# Point mutations in a minibinder against MreC

The target is the cell shape-determining protein MreC from a marine sediment metagenome, possibly a single domain of it.

Target sequence: MIPSLVISREPGNWFNSVIIDRGRADGVKENMAVATYYGLVGRVVSVDSHTAKVLLILDQRSAVGGMIQRSRDIGVVKGSESNYCYMEYLSHDADIKINDIVITSGLGSIFPKGIKIGRVVGVEKEKHALFQDVLIRPEVDFTKLEEVFVVKKPE

Starting binder sequence: HMSSLDRELRRHDLQVKLEVNQFFRAKKQKRLKKLEEAGNPADAKEIKKLKKDIKQLSAIIADLQRQLQ

All structures and outcomes described here are computed predictions, and none has been measured in an experiment.

## L57F

The L57F mutant is predicted to bind far worse than the starting design, which remains the parent sequence. Leu57, in the binder's second helix, rests against the target's loop residues Leu130 and Phe131. Phenylalanine is also hydrophobic, but its rigid ring may be too large for this space. The mutant cannot be placed reliably on the target, so a clash is only an inference.

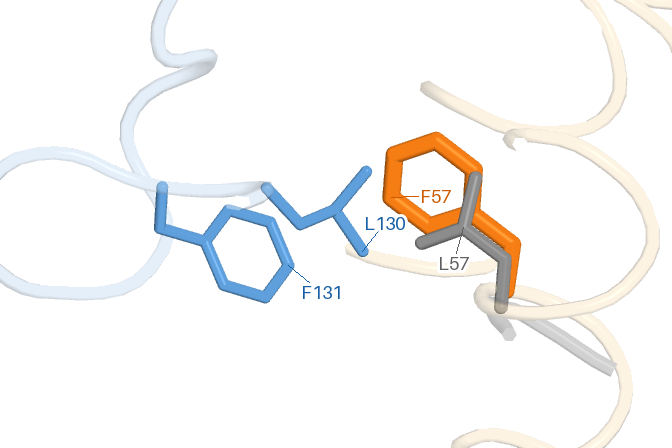
L57F near the target's Leu130 and Phe131, with the old side chain gray, the new one orange and target residues blue. Dashes in these pictures mark polar contacts in a single prediction; the text goes by what most predictions agree on, which may be fewer bonds.

## F23Y

F23Y leaves predicted binding about the same, and the parent sequence is kept. Phe23, in the binder's first helix, lies against the target's Ile74, and tyrosine does likewise. The added hydroxyl finds no partner, which probably explains why it matters so little.

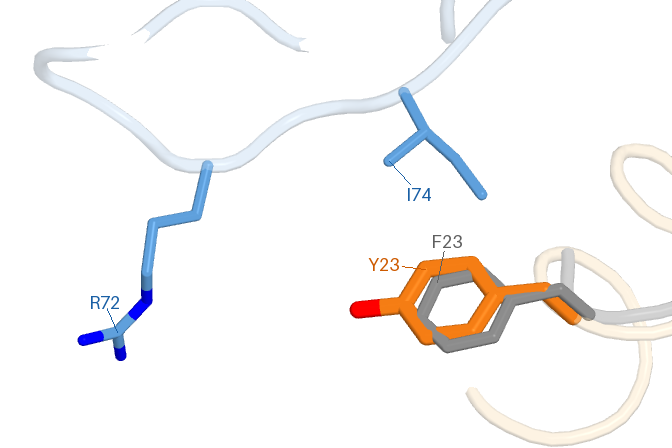
F23Y with the target's Arg72 and Ile74.

## L9I

With L9I, the design comes out far behind in the prediction. The binder's Leu9, in the first helix, nestles against the target's Leu55 and Arg61, whereas the mutant has no dependable modelled position. Isoleucine matches leucine in size but branches closer to the backbone, so exact shape may matter here.

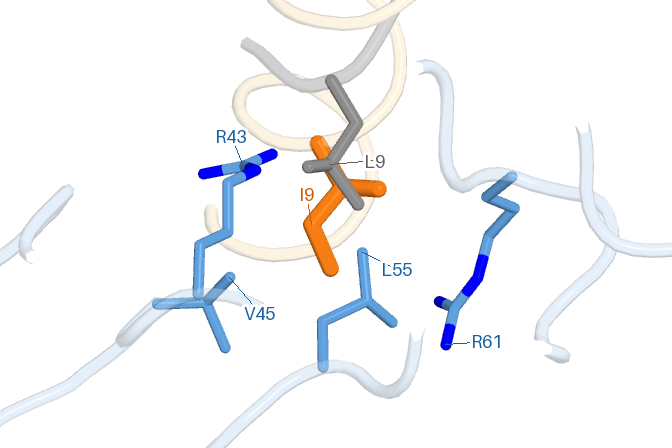
L9I with the target's Arg43, Val45, Leu55 and Arg61.

## E8W

The E8W mutant is predicted to bind far worse. The binder's Glu8, although close to the target's like-charged Glu30, forms a hydrogen bond with Asn31 and a salt bridge with Arg43. No trustworthy complex emerges with tryptophan. A bulky, uncharged ring plausibly suits this polar patch poorly.

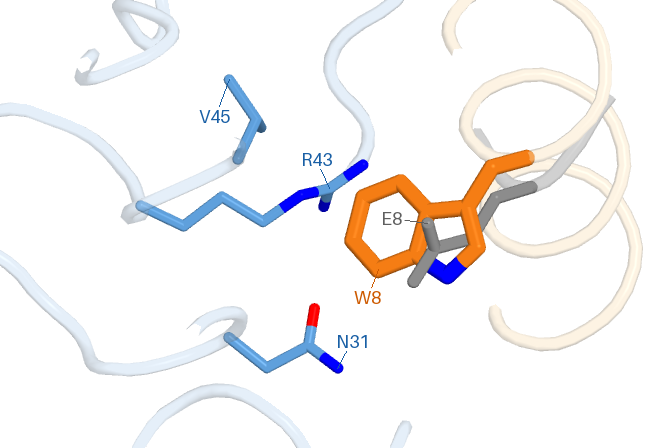
E8W with the target's Asn31, Arg43 and Val45.

## H12M

H12M falls far behind the parent sequence in the prediction. The binder's His12 hydrogen-bonds to the backbone of the target's Ala63 while lying against Gly108 and Ile110. Methionine offers nonpolar surface but cannot donate that bond. This may be the cost, although the mutant's placement is too uncertain to tell.

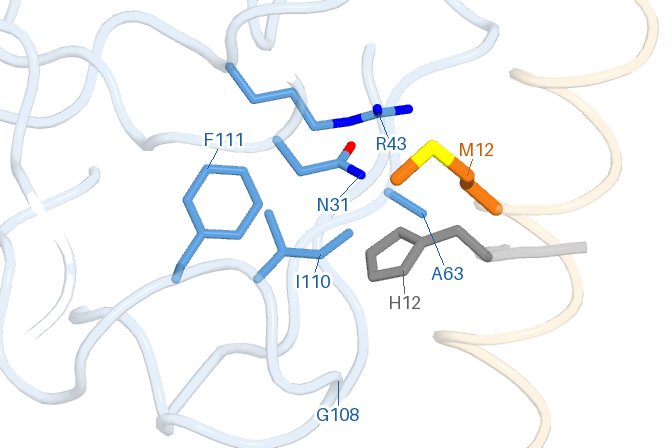
H12M with target residues including Ala63, Gly108 and Ile110.

## K17S

The prediction puts K17S behind the parent sequence. The binder's Lys17 runs along the target's Val76 and Tyr89 and ends in a salt bridge with Glu88. Serine retains only the Tyr89 contact. Elsewhere, the binder's Asp13 settles against the target's Lys78, and its Val16 against Leu107 and Gly108, but these gains apparently cannot make up for the long, charged side chain.

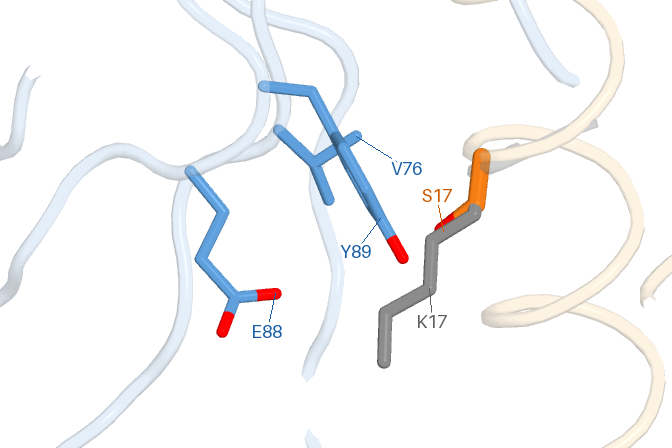
K17S with the target's Val76, Glu88 and Tyr89.

## K17Y

Tyrosine at the same position, K17Y, is predicted to bind far worse and gives no reliable arrangement of the complex. It has more reach than serine but lacks lysine's flexibility and positive charge. Bulk alone therefore seems a poor substitute beside the target's Val76, Glu88 and Tyr89.

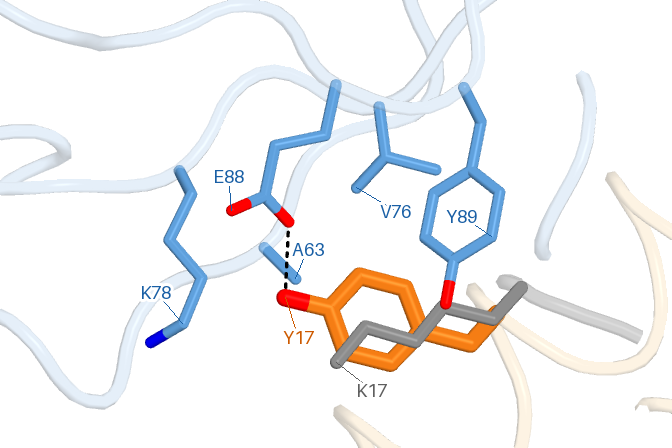
K17Y with target residues including Val76, Lys78, Glu88 and Tyr89.

## V16F

The V16F mutant comes out far behind in the prediction. The binder's Val16 sits midway along the first helix, against the target's strand residue Val76. With phenylalanine, the way the chains meet becomes uncertain. The larger ring may hold the helix away from a surface that valine fits closely.

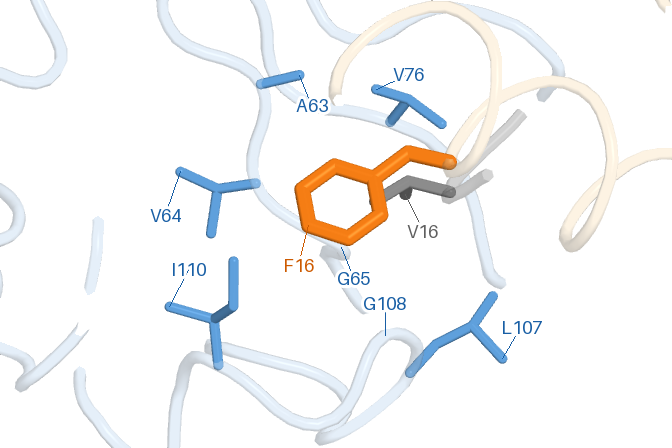
V16F with target residues including Ala63, Val76, Leu107 and Gly108.

## K17G

K17G is predicted to bind worse. Glycine loses the salt bridge to the target's Glu88 and only grazes Val76 and Tyr89, while the binder's Val20 also loses Val76. The binder's Asp13 gains contact with the target's Lys78 but approaches the like-charged Glu88, and its Asp53 similarly nears Asp93. As with serine, lost reach and charge are likely causes, and glycine also tends to destabilize helices.

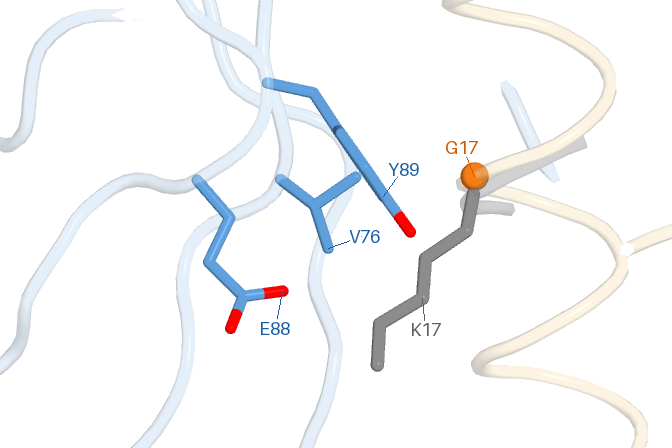
K17G with the target's Val76, Glu88 and Tyr89.

## E19R

The charge reversal E19R comes out behind in the prediction. The binder's Glu19 hydrogen-bonds to the backbone of the target's Gly108, which arginine hardly reaches. A carboxylate can accept a bond from a backbone NH, whereas arginine's side chain is a donor, so this loop may call for an acceptor.

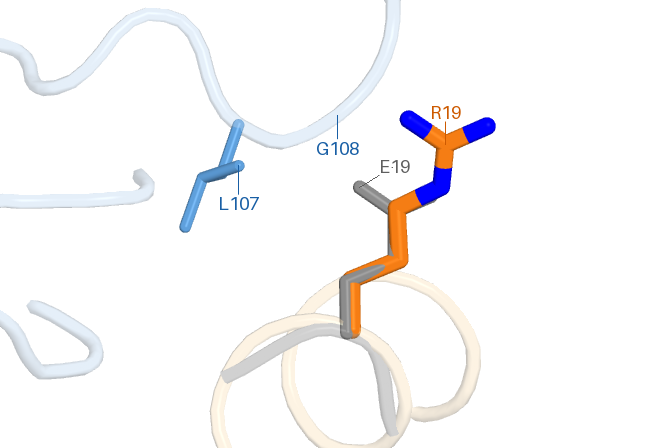
E19R with the target's Leu107 and Gly108.

## F23I

The F23I mutant is predicted to bind better and becomes the parent sequence. Isoleucine preserves phenylalanine's contact with the target's Ile74 and also meets Leu107. Engaging more of this hydrophobic surface, which tyrosine does not do, is a likely source of the gain.

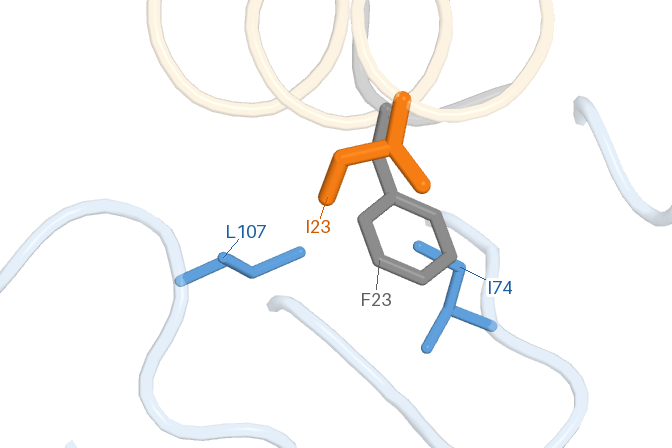
F23I with the target's Ile74 and Leu107.

## L9W

Against the new parent sequence, L9W is predicted to bind far worse. Where the binder's Leu9 fits against the target's Leu55 and Arg61, tryptophan yields no credible placement. Together with L9I, this suggests a site that tolerates neither altered branching nor extra volume.

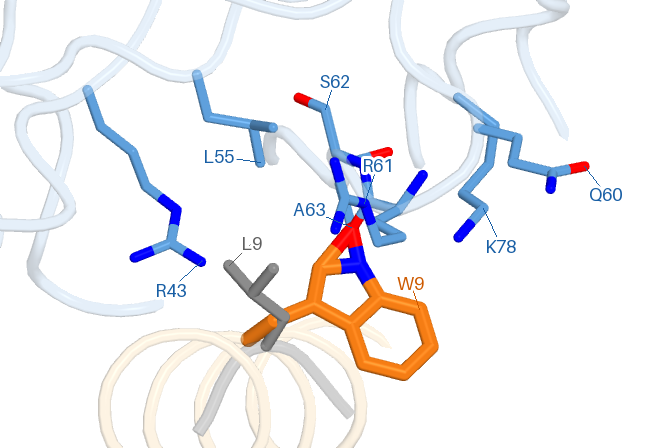
L9W with target residues including Arg43, Leu55, Arg61 and Ala63.

## E8Y

E8Y lands far behind in the prediction. In this parent sequence, the binder's Glu8 shows only its proximity to the target's like-charged Glu30. Tyrosine removes that repulsion, leans against Asn31 and hydrogen-bonds to it, so the local contacts do not explain the result. However, the binder's His12 trades its bond to the target's Ala63 backbone for one to Arg43. A ring at position 8 may disturb its neighbors, which would also fit E8W.

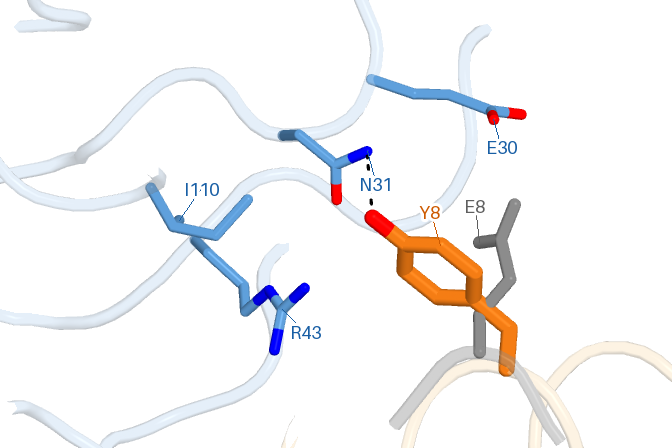
E8Y with the target's Glu30, Asn31, Arg43 and Ile110.

## F24W

F24W comes out ahead in the prediction and joins Ile23 in the parent sequence. The binder's Phe24 touches the target's Ser91 and Phe131. Tryptophan keeps Ser91, gives up Phe131, and gains Asp73 and Ile74, with hydrogen bonding to the backbone at Ile74 and Tyr89. The binder's Val16 also picks up the target's Leu107 and Gly108. The indole probably helps by combining a broad surface with an NH donor that phenylalanine lacks.

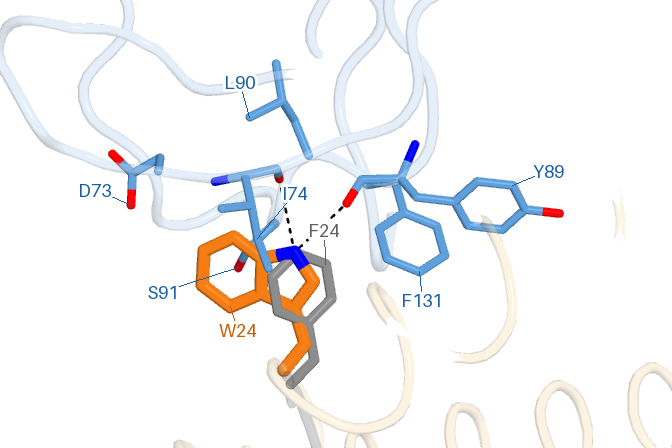
F24W with target residues including Asp73, Ile74, Tyr89 and Ser91.

## L9E

The L9E mutant is predicted to bind far worse. Glutamate keeps leucine's contacts with the target's Leu55 and Arg61 and adds a salt bridge to Arg43. Meanwhile, the binder's His12 loses the target's Gly108, and its Lys17 moves away from the like-charged Lys78. These changes hardly account for so large a drop. Burying a charge may cost more than the bridge returns, consistent with a site that wants both leucine's shape and its nonpolar character.

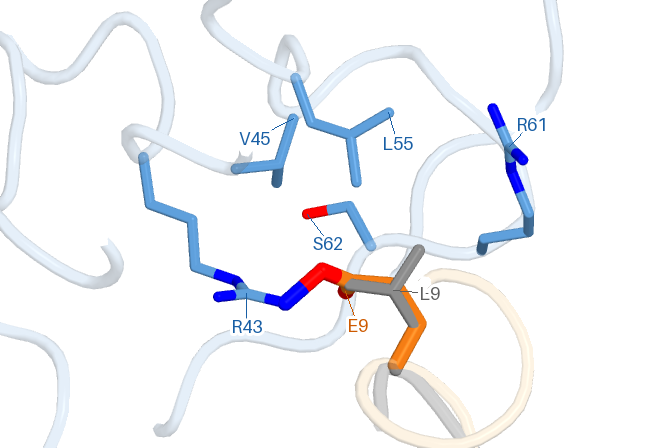
L9E with target residues including Arg43, Leu55 and Arg61.

## A42E

A42E comes out about level in the prediction and is not carried forward. Position 42 lies in the binder's second helix, where neither alanine nor glutamate makes lasting contact with the target. The new charge presumably just faces solvent.

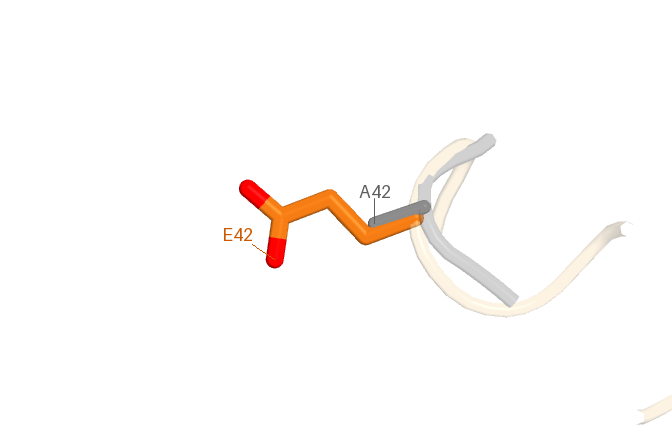
A42E, with no target residue close enough to be drawn.

## K17E

With K17E, the design is predicted to bind worse. Glutamate turns lysine's repulsion with the target's Lys78 into a salt bridge and hydrogen-bonds to Tyr89, which it still lies against. However, it loses Val76 and now repels Glu88. The binder's His12 also stops resting on the target's Ala63, and its Val16 loses Leu107 and Gly108. Lysine's combination of length, flexibility and charge seems to serve better than any replacement tried.

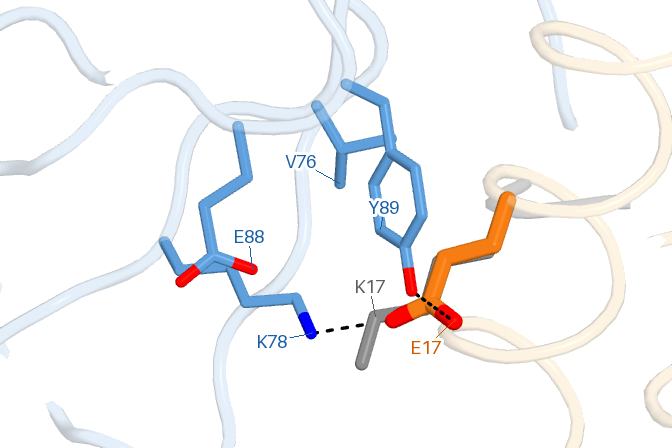
K17E with the target's Val76, Lys78, Glu88 and Tyr89.

## I23W

The I23W mutant comes out ahead in the prediction and is retained. Tryptophan keeps the target's Ile74 and exchanges Leu107 for Asp73. The binder's Glu19 now covers the target's Leu107, and its Trp24 extends to Leu90 and Ala94. In return, the binder's Val16 loses the target's Leu107 and Gly108, and its Lys17 loses Val76. As with F23I, wider coverage around Ile74 may explain the gain, here partly through neighboring side chains.

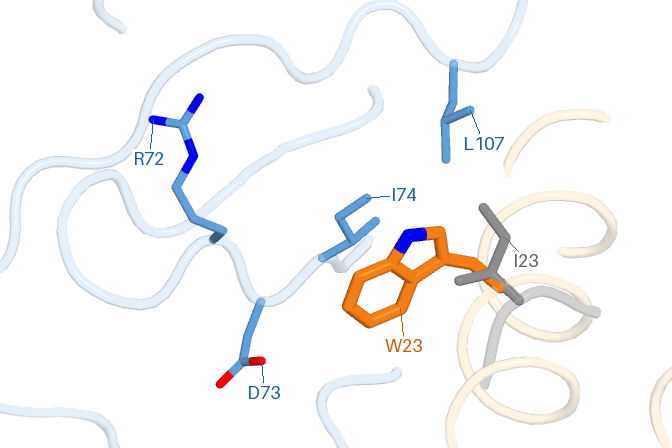
I23W with the target's Arg72, Asp73, Ile74 and Leu107.

## The final design

The best design differs from the start by F23W, reached through isoleucine, and F24W. It is predicted to bind far better than the starting design, and its interface is modelled with confidence.

Final binder sequence: HMSSLDRELRRHDLQVKLEVNQWWRAKKQKRLKKLEEAGNPADAKEIKKLKKDIKQLSAIIADLQRQLQ

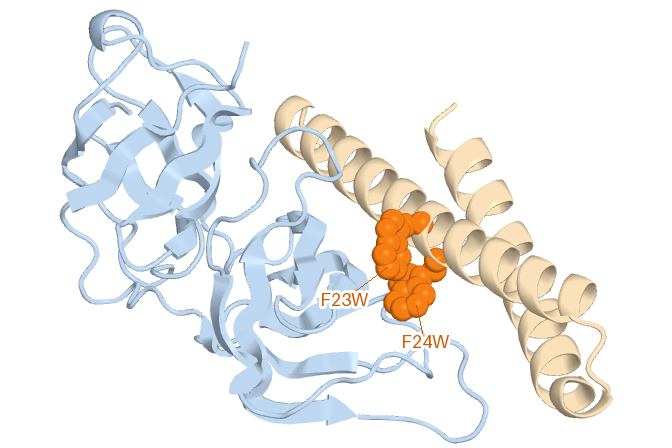
The final complex, with the target pale blue, the binder pale orange and the side chains that differ from the start as orange spheres.

## What MreC wants from a binder

The predictions favor a helix laid across the target's strands, with tryptophans at binder positions 23 and 24 covering the target's Asp73 and Ile74. Trp24 also reaches the loop around Ser91 and hydrogen-bonds to target backbone. Nearby, the binder's Lys27 and Lys28 pair with the target's Asp73 and Asp93 in the final model, though neither lysine is tested by mutation.

Elsewhere, the predictions favor closely fitted aliphatic side chains: binder Leu9 against target Leu55 and Arg61, Val16 against Val76, and Leu57 against Leu130 and Phe131. The preferred polar residues are binder Glu8 near target Arg43, His12 bonded to the Ala63 backbone, and Glu19 bonded to the Gly108 backbone. Lysine is favored at binder position 17, although it retains only its contact with the target's Tyr89 in the final model.

The predictions argue against aromatic rings at binder positions 8, 9, 16, 17 and 57, methionine at 12, a small or acidic residue at 17, and arginine at 19. At position 9, they disfavor both isoleucine and glutamate, even though glutamate makes a new salt bridge.